Nanobody design against a DUF371 domain-containing protein

Target sequence: MTLEEVVRAQGHENVSGEHASTLEVTSDDFLTPAGDCILAIEADRVPADFDEEFVKACQDANATITATIEADDQNVTVTGTGHPDLSFENDRSHVLRTSDYVDDRTVMVNADAAAGDVDRDLVDALADGSEATLTLSVEHSNE

Starting nanobody (VHH) sequence: EVQLVESGGGLVQAGGSLRLSCVASGITIRGNLMAWYRQPPGNERDWVATISDDSTNYADSVKGRFTVSRDNAKNTLYLQMNSLEPEDTATYYCWDYYSLIWGQGTLVTVSS

In silico complex, binder last:
Amino acid sequence: MTLEEVVRAQGHENVSGEHASTLEVTSDDFLTPAGDCILAIEADRVPADFDEEFVKACQDANATITATIEADDQNVTVTGTGHPDLSFENDRSHVLRTSDYVDDRTVMVNADAAAGDVDRDLVDALADGSEATLTLSVEHSNE
Amino acid sequence: EVQLVESGGGLVQAGGSLRLSCVASGITIRGNLMAWYRQPPGNERDWVATISDDSTNYADSVKGRFTVSRDNAKNTLYLQMNSLEPEDTATYYCWDYYSLIWGQGTLVTVSS
Repeated sequence: MTLEEVVRAQGHENVSGEHASTLEVTSDDFLTPAGDCILAIEADRVPADFDEEFVKACQDANATITATIEADDQNVTVTGTGHPDLSFENDRSHVLRTSDYVDDRTVMVNADAAAGDVDRDLVDALADGSEATLTLSVEHSNE
Repeated sequence: EVQLVESGGGLVQAGGSLRLSCVASGITIRGNLMAWYRQPPGNERDWVATISDDSTNYADSVKGRFTVSRDNAKNTLYLQMNSLEPEDTATYYCWDYYSLIWGQGTLVTVSS
């Protein structure tokens, strides 16, 4: 059983997609050059908005979590795992991490890609300010 | 509350080196997006360097000369500045991207 949450956001001229270990979509209305992991801003939903069943499914180290980011005709799919300590209490940002580190922004660990691995065509679309969609899905263990 | 305290600034001759420190409290710098900015006299704050996890990035004007690093056990961010030029004269600030908190800054003056 797969559960999903959809987040709508947009790119920004400062999207660089250069960070080697994380990828982020944020509800911030700004992006500076310092934010080299951030691919999209002005997210309309944050981790704290997600449904309780989705959250519980993600709180399992054996869960598979998939993030798909789409803009224009481009997309990327990042796959990682859940973790019991994923809180989904953050009211600002969604962070995918290639490591197993968890803080309250983290929505995926052991990700198979970071911002720096994203195809430059998608990065360019986001740097042009294109509308973006983040879809998070999780394989539910008690179907 | 979040606090960032910079130190290590001073007067240095061109070609010299300095290491700046930023001690953080109220946040854990591991996992946070931390940055150094600088404000030259009479100018706006300019981005200098970013570190999050083990990934770093630099403004072109400092690449190869400056190195950002951190010590998670001491909750401290560092900026090693080598081959300093008079154009590096500025007040240097550390910044936490997520809390939007700035330190009070530390002045670096590079004399020719």

The site combined target loops, including E18 to S21 and F30 to I38, with strand residues such as T22, E24 and R97. The binder's CDR2 lay against target H19, while its framework Y37 and W47 covered the area around target A34. CDR3 reached target F30, E24 and R92, and CDR1 met target Y101 and R105.

Residues are numbered sequentially along each chain, not by an antibody scheme. All structures and binding outcomes here were computed, and none was measured. Each trial made one replacement in the baseline, the best design up to that point.

Trial 1. S55G removed a CDR2 serine that lay against target H19 and A20 and hydrogen-bonded to the A20 backbone. The variant seemed, in the prediction, to bind far less strongly than the baseline, and it was dropped. No reliable pose emerged. With these neighbours, the loop may have depended on the serine to hold it against the target.

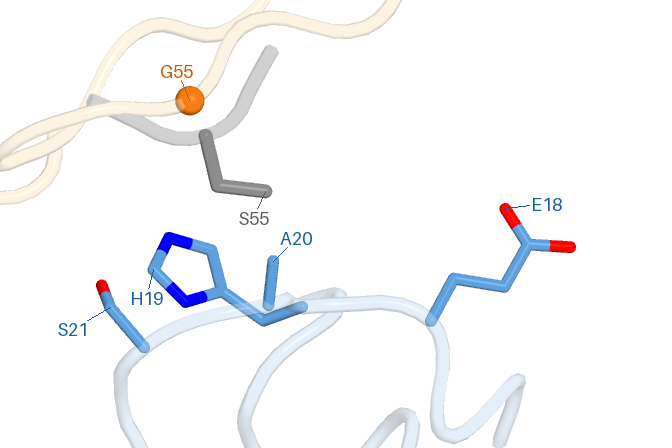
S55G beside target E18, H19, A20 and S21, with the old side chain in gray, the new one in orange and target residues in blue. Dashes in these pictures mark polar contacts in a single prediction; some don't hold up in repeat predictions, and the text doesn't count them.

Trial 2. S52L put leucine in place of a CDR2 serine that touched target H19 and bonded to it through the binder backbone. After this replacement, the modelled complex stayed about as strong as before, so the baseline stood. Leucine kept the H19 contacts and reached target T22 and C37, but binder S55 lost its bond to the target A20 backbone. The gain and loss may have cancelled.

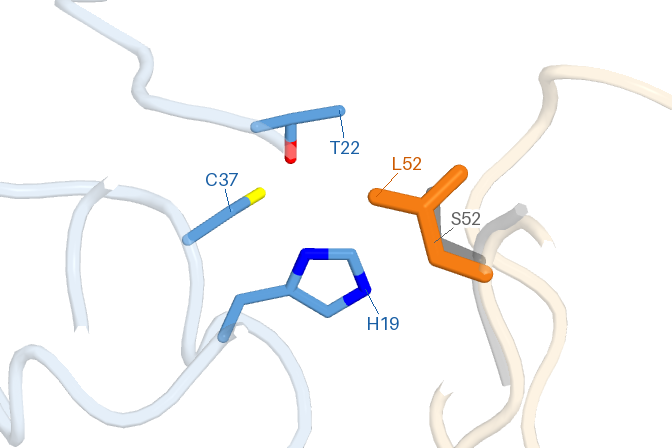
S52L with target H19, T22 and C37.

Trial 3. S52F replaced the same serine, next to target H19, with an aromatic ring. According to the prediction, the variant bound better, and it became the baseline. Phenylalanine touched the same target residues as leucine had, and binder S55 gained a hydrogen bond to target S21. Binder R30 and G31 lost backbone bonds to target Y101 and R97, and binder T50 lost its packing against target A34. Since leucine had not helped, the shape of the hydrophobic group probably mattered.

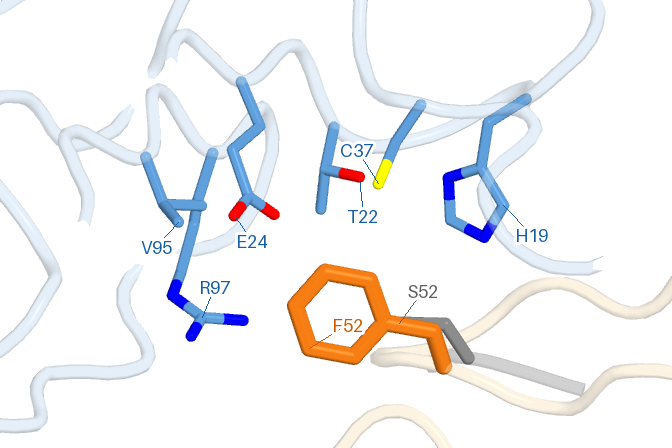
S52F among target H19, T22, C37 and V95.

Trial 4. D54Q exchanged a CDR2 aspartate that only grazed target S21 and S99 for a longer, neutral side chain. Predicted binding appeared stronger, and the baseline became S52F/D54Q. Q54 rested against target S99 and made a backbone hydrogen bond to target S21, while binder S55 gained contact with target A20 and a bond to the S21 backbone. Shedding a poorly paired charge near an acidic target may have let the loop settle closer.

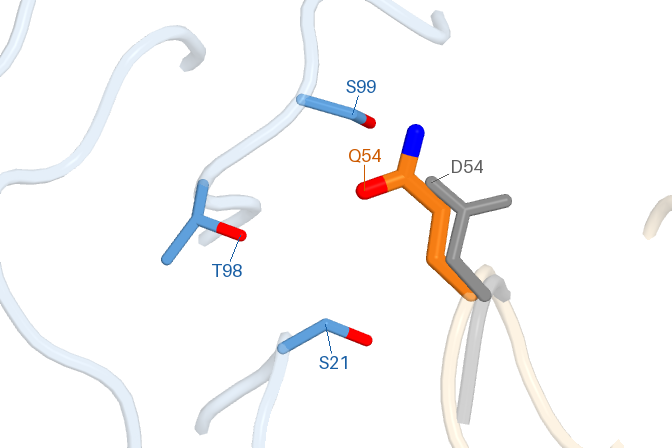
D54Q with target S21, T98 and S99.

Trial 5. L100N made a polar residue of the CDR3 leucine that sat against target F30. Owing to this replacement, the predicted complex weakened greatly, and the baseline was kept. The variant could not be placed with confidence. Asparagine is close to leucine in size, but its amide is probably a poor cover for a phenyl ring.

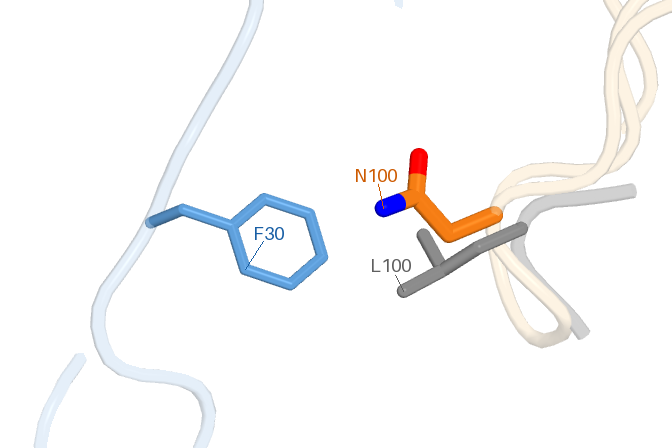
L100N beside target F30.

Trial 6. Y97W enlarged a CDR3 tyrosine that nestled among target F30, A34, G35 and I38 and hydrogen-bonded to the target T32 backbone. The prediction had the variant binding far worse, and tyrosine stayed. Tryptophan kept that packing, added target L31 and bonded to target D28. However, the T32 bond disappeared, and binder Y98 lost its packing against target R92. The new contacts apparently could not make up for the tyrosine's fit and hydroxyl.

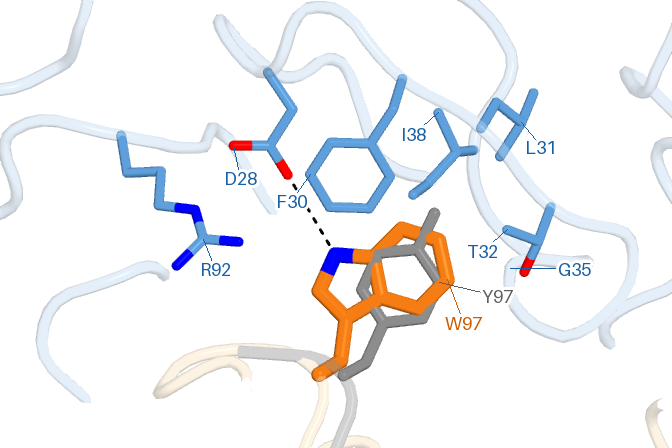
Y97W among target D28, F30, L31, T32, G35, I38 and R92.

Trial 7. Q54G removed the CDR2 side chain that touched target S99, at a position whose backbone bonded to target S21. The variant seemed to bind less strongly in the model and was set aside. Glycine held no lasting contact with the target. The backbone of binder D53 picked up a bond to target S21, but binder S55 lost its A20 packing and its bond to the S21 backbone. A side chain at 54 probably helped to seat the loop.

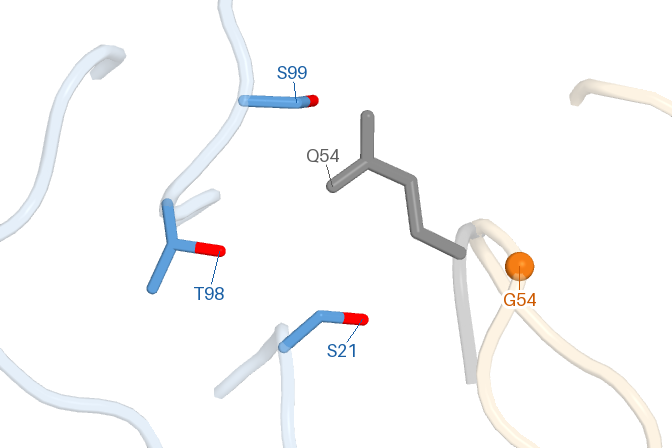
Q54G with target S21, T98 and S99.

Trial 8. Y97F took only the hydroxyl from the CDR3 tyrosine that lay by target F30 and I38 and bonded to the target T32 backbone. With this replacement, the computed complex became much weaker, leaving the baseline unchanged. No dependable pose was found. Neither phenylalanine nor tryptophan has that hydroxyl, which suggested that its bond to the target backbone anchored CDR3.

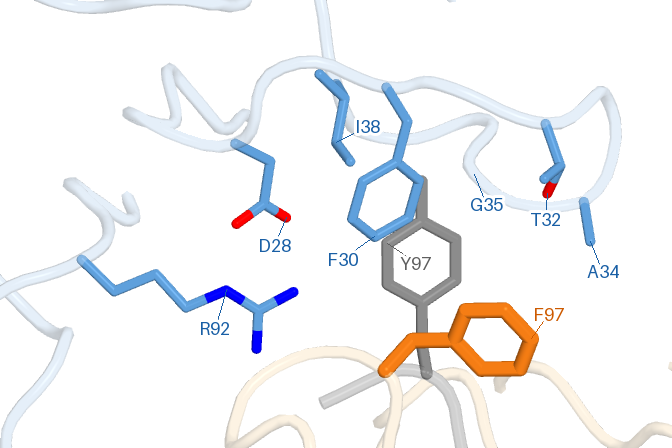
Y97F among target F30, T32, A34, G35 and I38.

Trial 9. Q54L substituted a nonpolar side chain for the CDR2 glutamine in contact with target S21 and S99. According to the prediction, binding was about the same, and glutamine was retained. Leucine kept the backbone bond to target S21 and lay against both serines, while binder L33 lost contact with target A34. Taken with aspartate and glycine, this suggested that an uncharged side chain of some bulk mattered more than the amide.

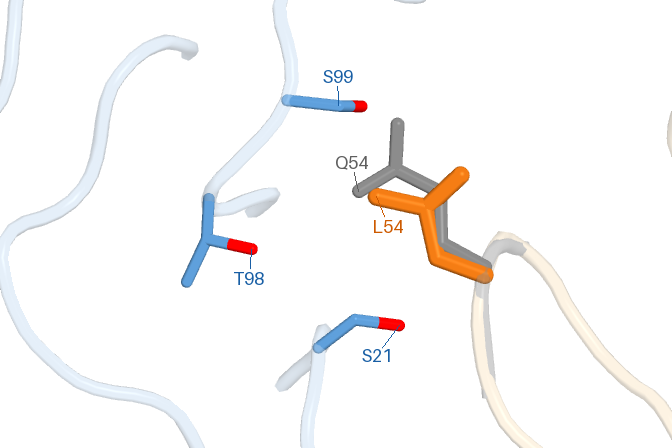
Q54L with target S21, T98 and S99.

Trial 10. N57A shortened a CDR2 asparagine that hydrogen-bonded to target E18 and D36. Predicted binding appeared weaker than the baseline's, and the replacement was discarded. Alanine merely brushed D36. An amide can donate hydrogen bonds to carboxylates and a methyl group cannot, which likely explained the loss.

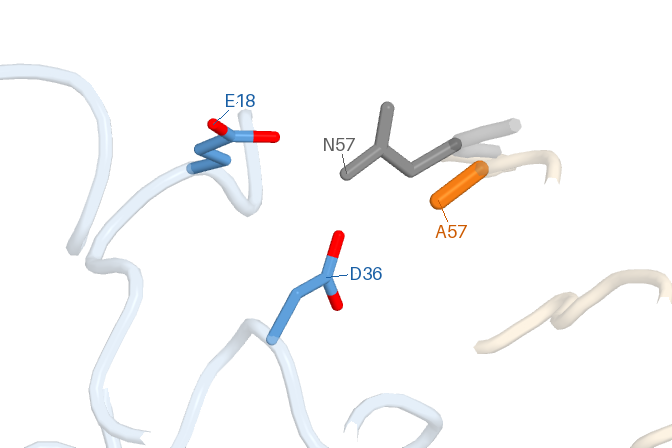
N57A with target E18 and D36.

Trial 11. W95S replaced a tryptophan at the base of CDR3 that made only marginal contact with target T32 and A34. As a result, the modelled complex weakened sharply, and tryptophan stayed. The variant had no trustworthy pose. Such light contacts did not explain so large an effect, though the ring may have braced CDR3 and the nearby framework from within the binder.

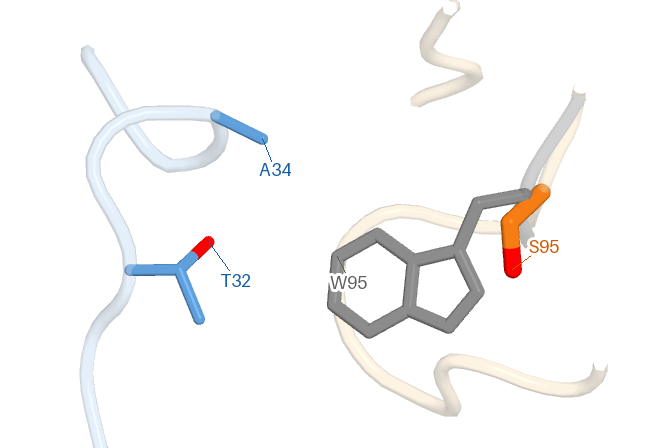
W95S overlaid on the baseline's pose, with target T32 and A34.

Trial 12. S55G was tried again, this time on S52F/D54Q, where the CDR2 serine touched target H19 and A20 and bonded to the side chain and backbone of target S21. The prediction had this variant binding better, making S52F/D54Q/S55G the baseline. Glycine bonded to target S21 through its backbone, and binder F52 reached target V95, although binder L33 lost contact with target A34. Glycine's backbone freedom may have suited the remodelled loop, whereas the same replacement had been predicted to cost the starting design heavily. Which neighbouring replacement made the difference was not isolated.

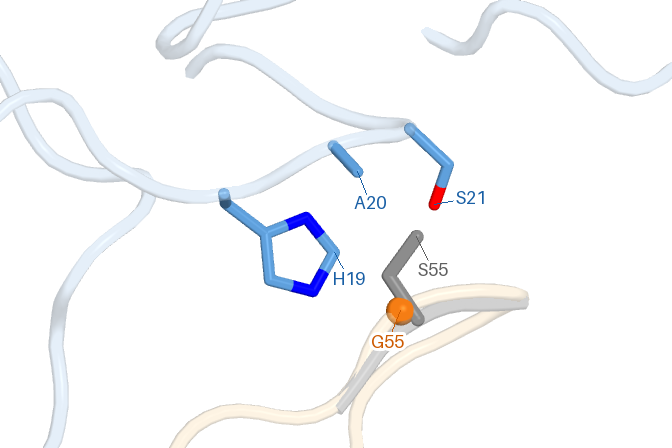
S55G with target H19, A20 and S21.

Trial 13. Y98Q replaced a CDR3 tyrosine that lay against target E24, R92 and R105, hydrogen-bonding to E24 and, through its backbone, to R92. The variant seemed to bind far less strongly in the prediction and was not carried forward. Glutamine kept the backbone bond and both touched and bonded to R105, but lost E24 and the R92 packing. A flexible amide probably could not match a flat ring that lies along arginines while presenting a hydroxyl to glutamate.

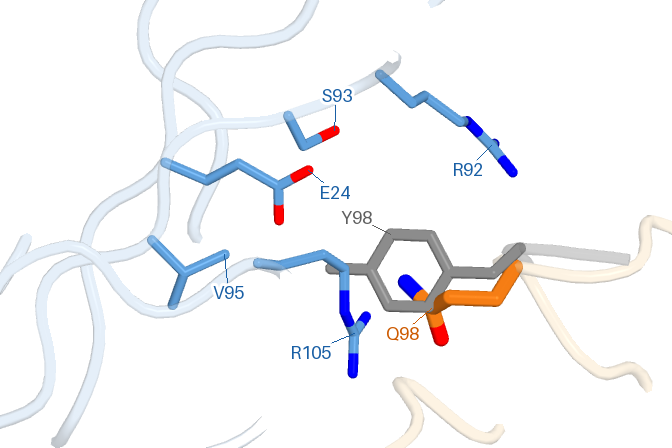
Y98Q with target E24, R92 and R105.

Trial 14. T50S removed a methyl group from the CDR2 threonine that touched target A34 and bonded to its backbone. Owing to the replacement, the predicted complex weakened, so threonine remained. Serine kept both interactions, and binder L33 regained target A34. Elsewhere, binder Y37 lost its A34 contact, and binder D53 and G55 lost bonds to target S99 and S21. The branched side chain may have steadied the surrounding residues.

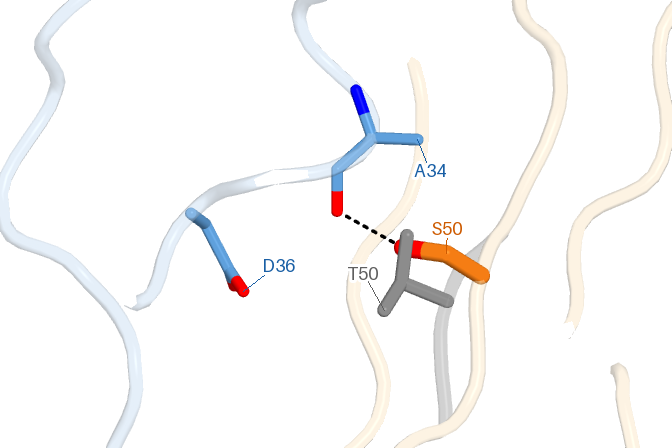
T50S with target A34 and D36.

Trial 15. L100Y placed an aromatic ring where the CDR3 leucine met target F30. According to the prediction, the variant bound worse, and the baseline held. Tyrosine still lay against F30, so the contacts did not explain the decline. Alongside the larger predicted loss with asparagine, it suggested a preference for a compact, nonpolar side chain.

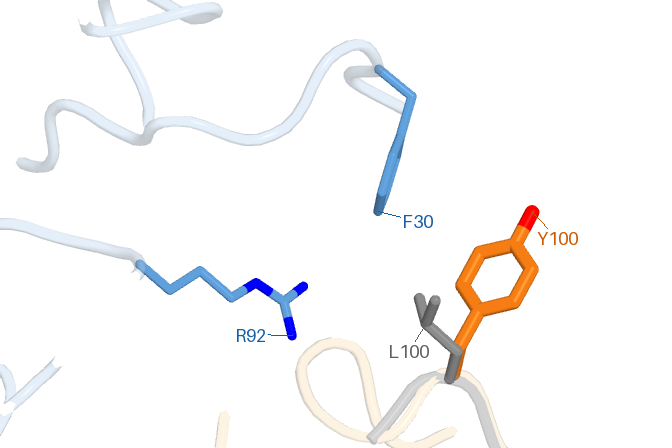
L100Y with target F30 and R92.

Trial 16. F52I put a smaller, branched side chain in place of the CDR2 ring that touched target H19, T22, C37 and V95. Predicted binding appeared stronger, and the variant became the baseline. Isoleucine gave up C37 and V95 but kept H19 and T22, and its backbone bonded to target S21 as well as H19, while binder Q54 lost its S21 bond. Binder R30 and G31 recovered their backbone bonds to target Y101 and R97, and binder D53 came to rest against R97. Isoleucine may have supplied hydrophobic packing while letting CDR1 sit closer. Leucine had been tried only in the starting loop, so the two isomers were never directly compared.

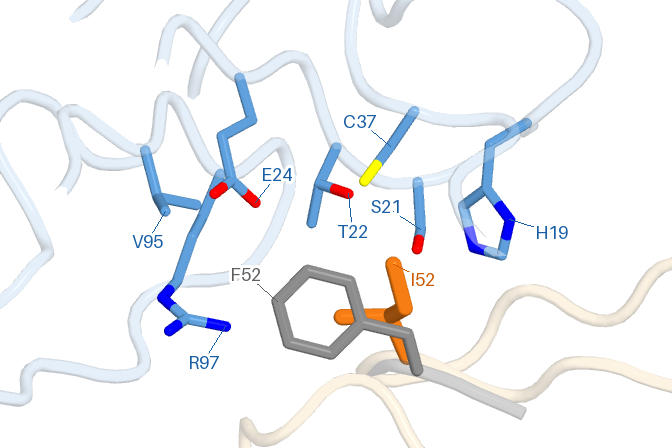
F52I among target H19, S21, T22, C37, V95 and R97.

Trial 17. L33V shortened the CDR1 leucine that touched target A34. With this replacement, the modelled complex weakened greatly, and leucine was kept. No convincing pose was obtained. The A34 contact had come and gone in earlier variants without tracking the outcome, so valine's shorter, β-branched shape may instead have disturbed packing within the binder.

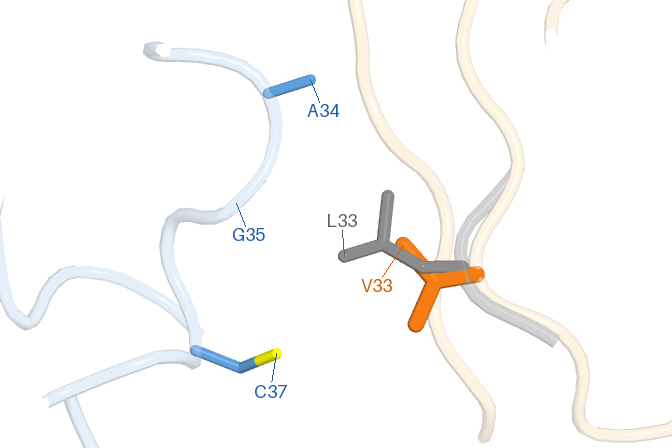
L33V overlaid on the baseline's pose, with target A34, G35 and C37.

The best design overall was S52I/D54Q/S55G, with all its replacements in CDR2. It was predicted to bind far better than the starting nanobody, and its interface was modelled with confidence.

Final sequence: EVQLVESGGGLVQAGGSLRLSCVASGITIRGNLMAWYRQPPGNERDWVATIIDQGTNYADSVKGRFTVSRDNAKNTLYLQMNSLEPEDTATYYCWDYYSLIWGQGTLVTVSS

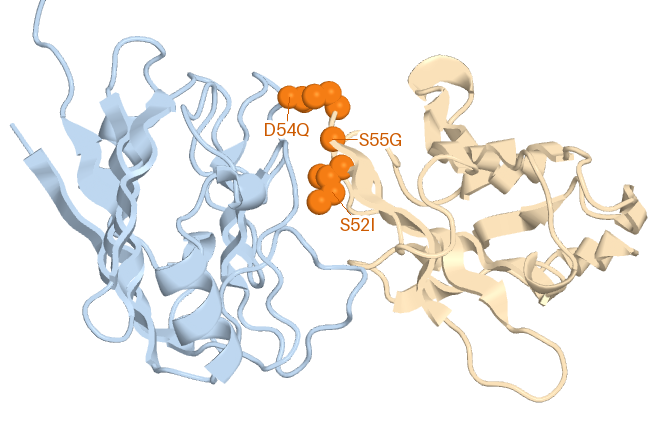
The whole final complex, with the target in pale blue, the binder in pale orange and side chains that differ from the start as orange spheres.

Against this target, the predictions favored a precisely fitted CDR3. That meant binder Y97 with its hydroxyl toward the target T32 backbone, Y98 between target E24 and R105, and a compact aliphatic L100 against target F30. They also favored keeping binder L33, T50 and W95 around target A34, probably in part as structural support, and a hydrogen-bond donor such as N57 facing target E18 and D36. The framework contacts of binder Y37 and W47, and the salt bridge from binder D53 to target R97, were present in the final model but never tested by replacement.

The predicted gains came where CDR2 met target H19 to T22. Position 52 favored a hydrophobic side chain of suitable shape, with isoleucine best in the final loop, and 54 favored an uncharged one such as glutamine or leucine. Glycine at 55 was favored only after those neighbours had changed. The predictions argued against aspartate or glycine at 54, other aromatics at 97, glutamine at 98, asparagine or tyrosine at 100, and trimming 33, 50, 57 or 95, however minor the side chain's contact with the target looked.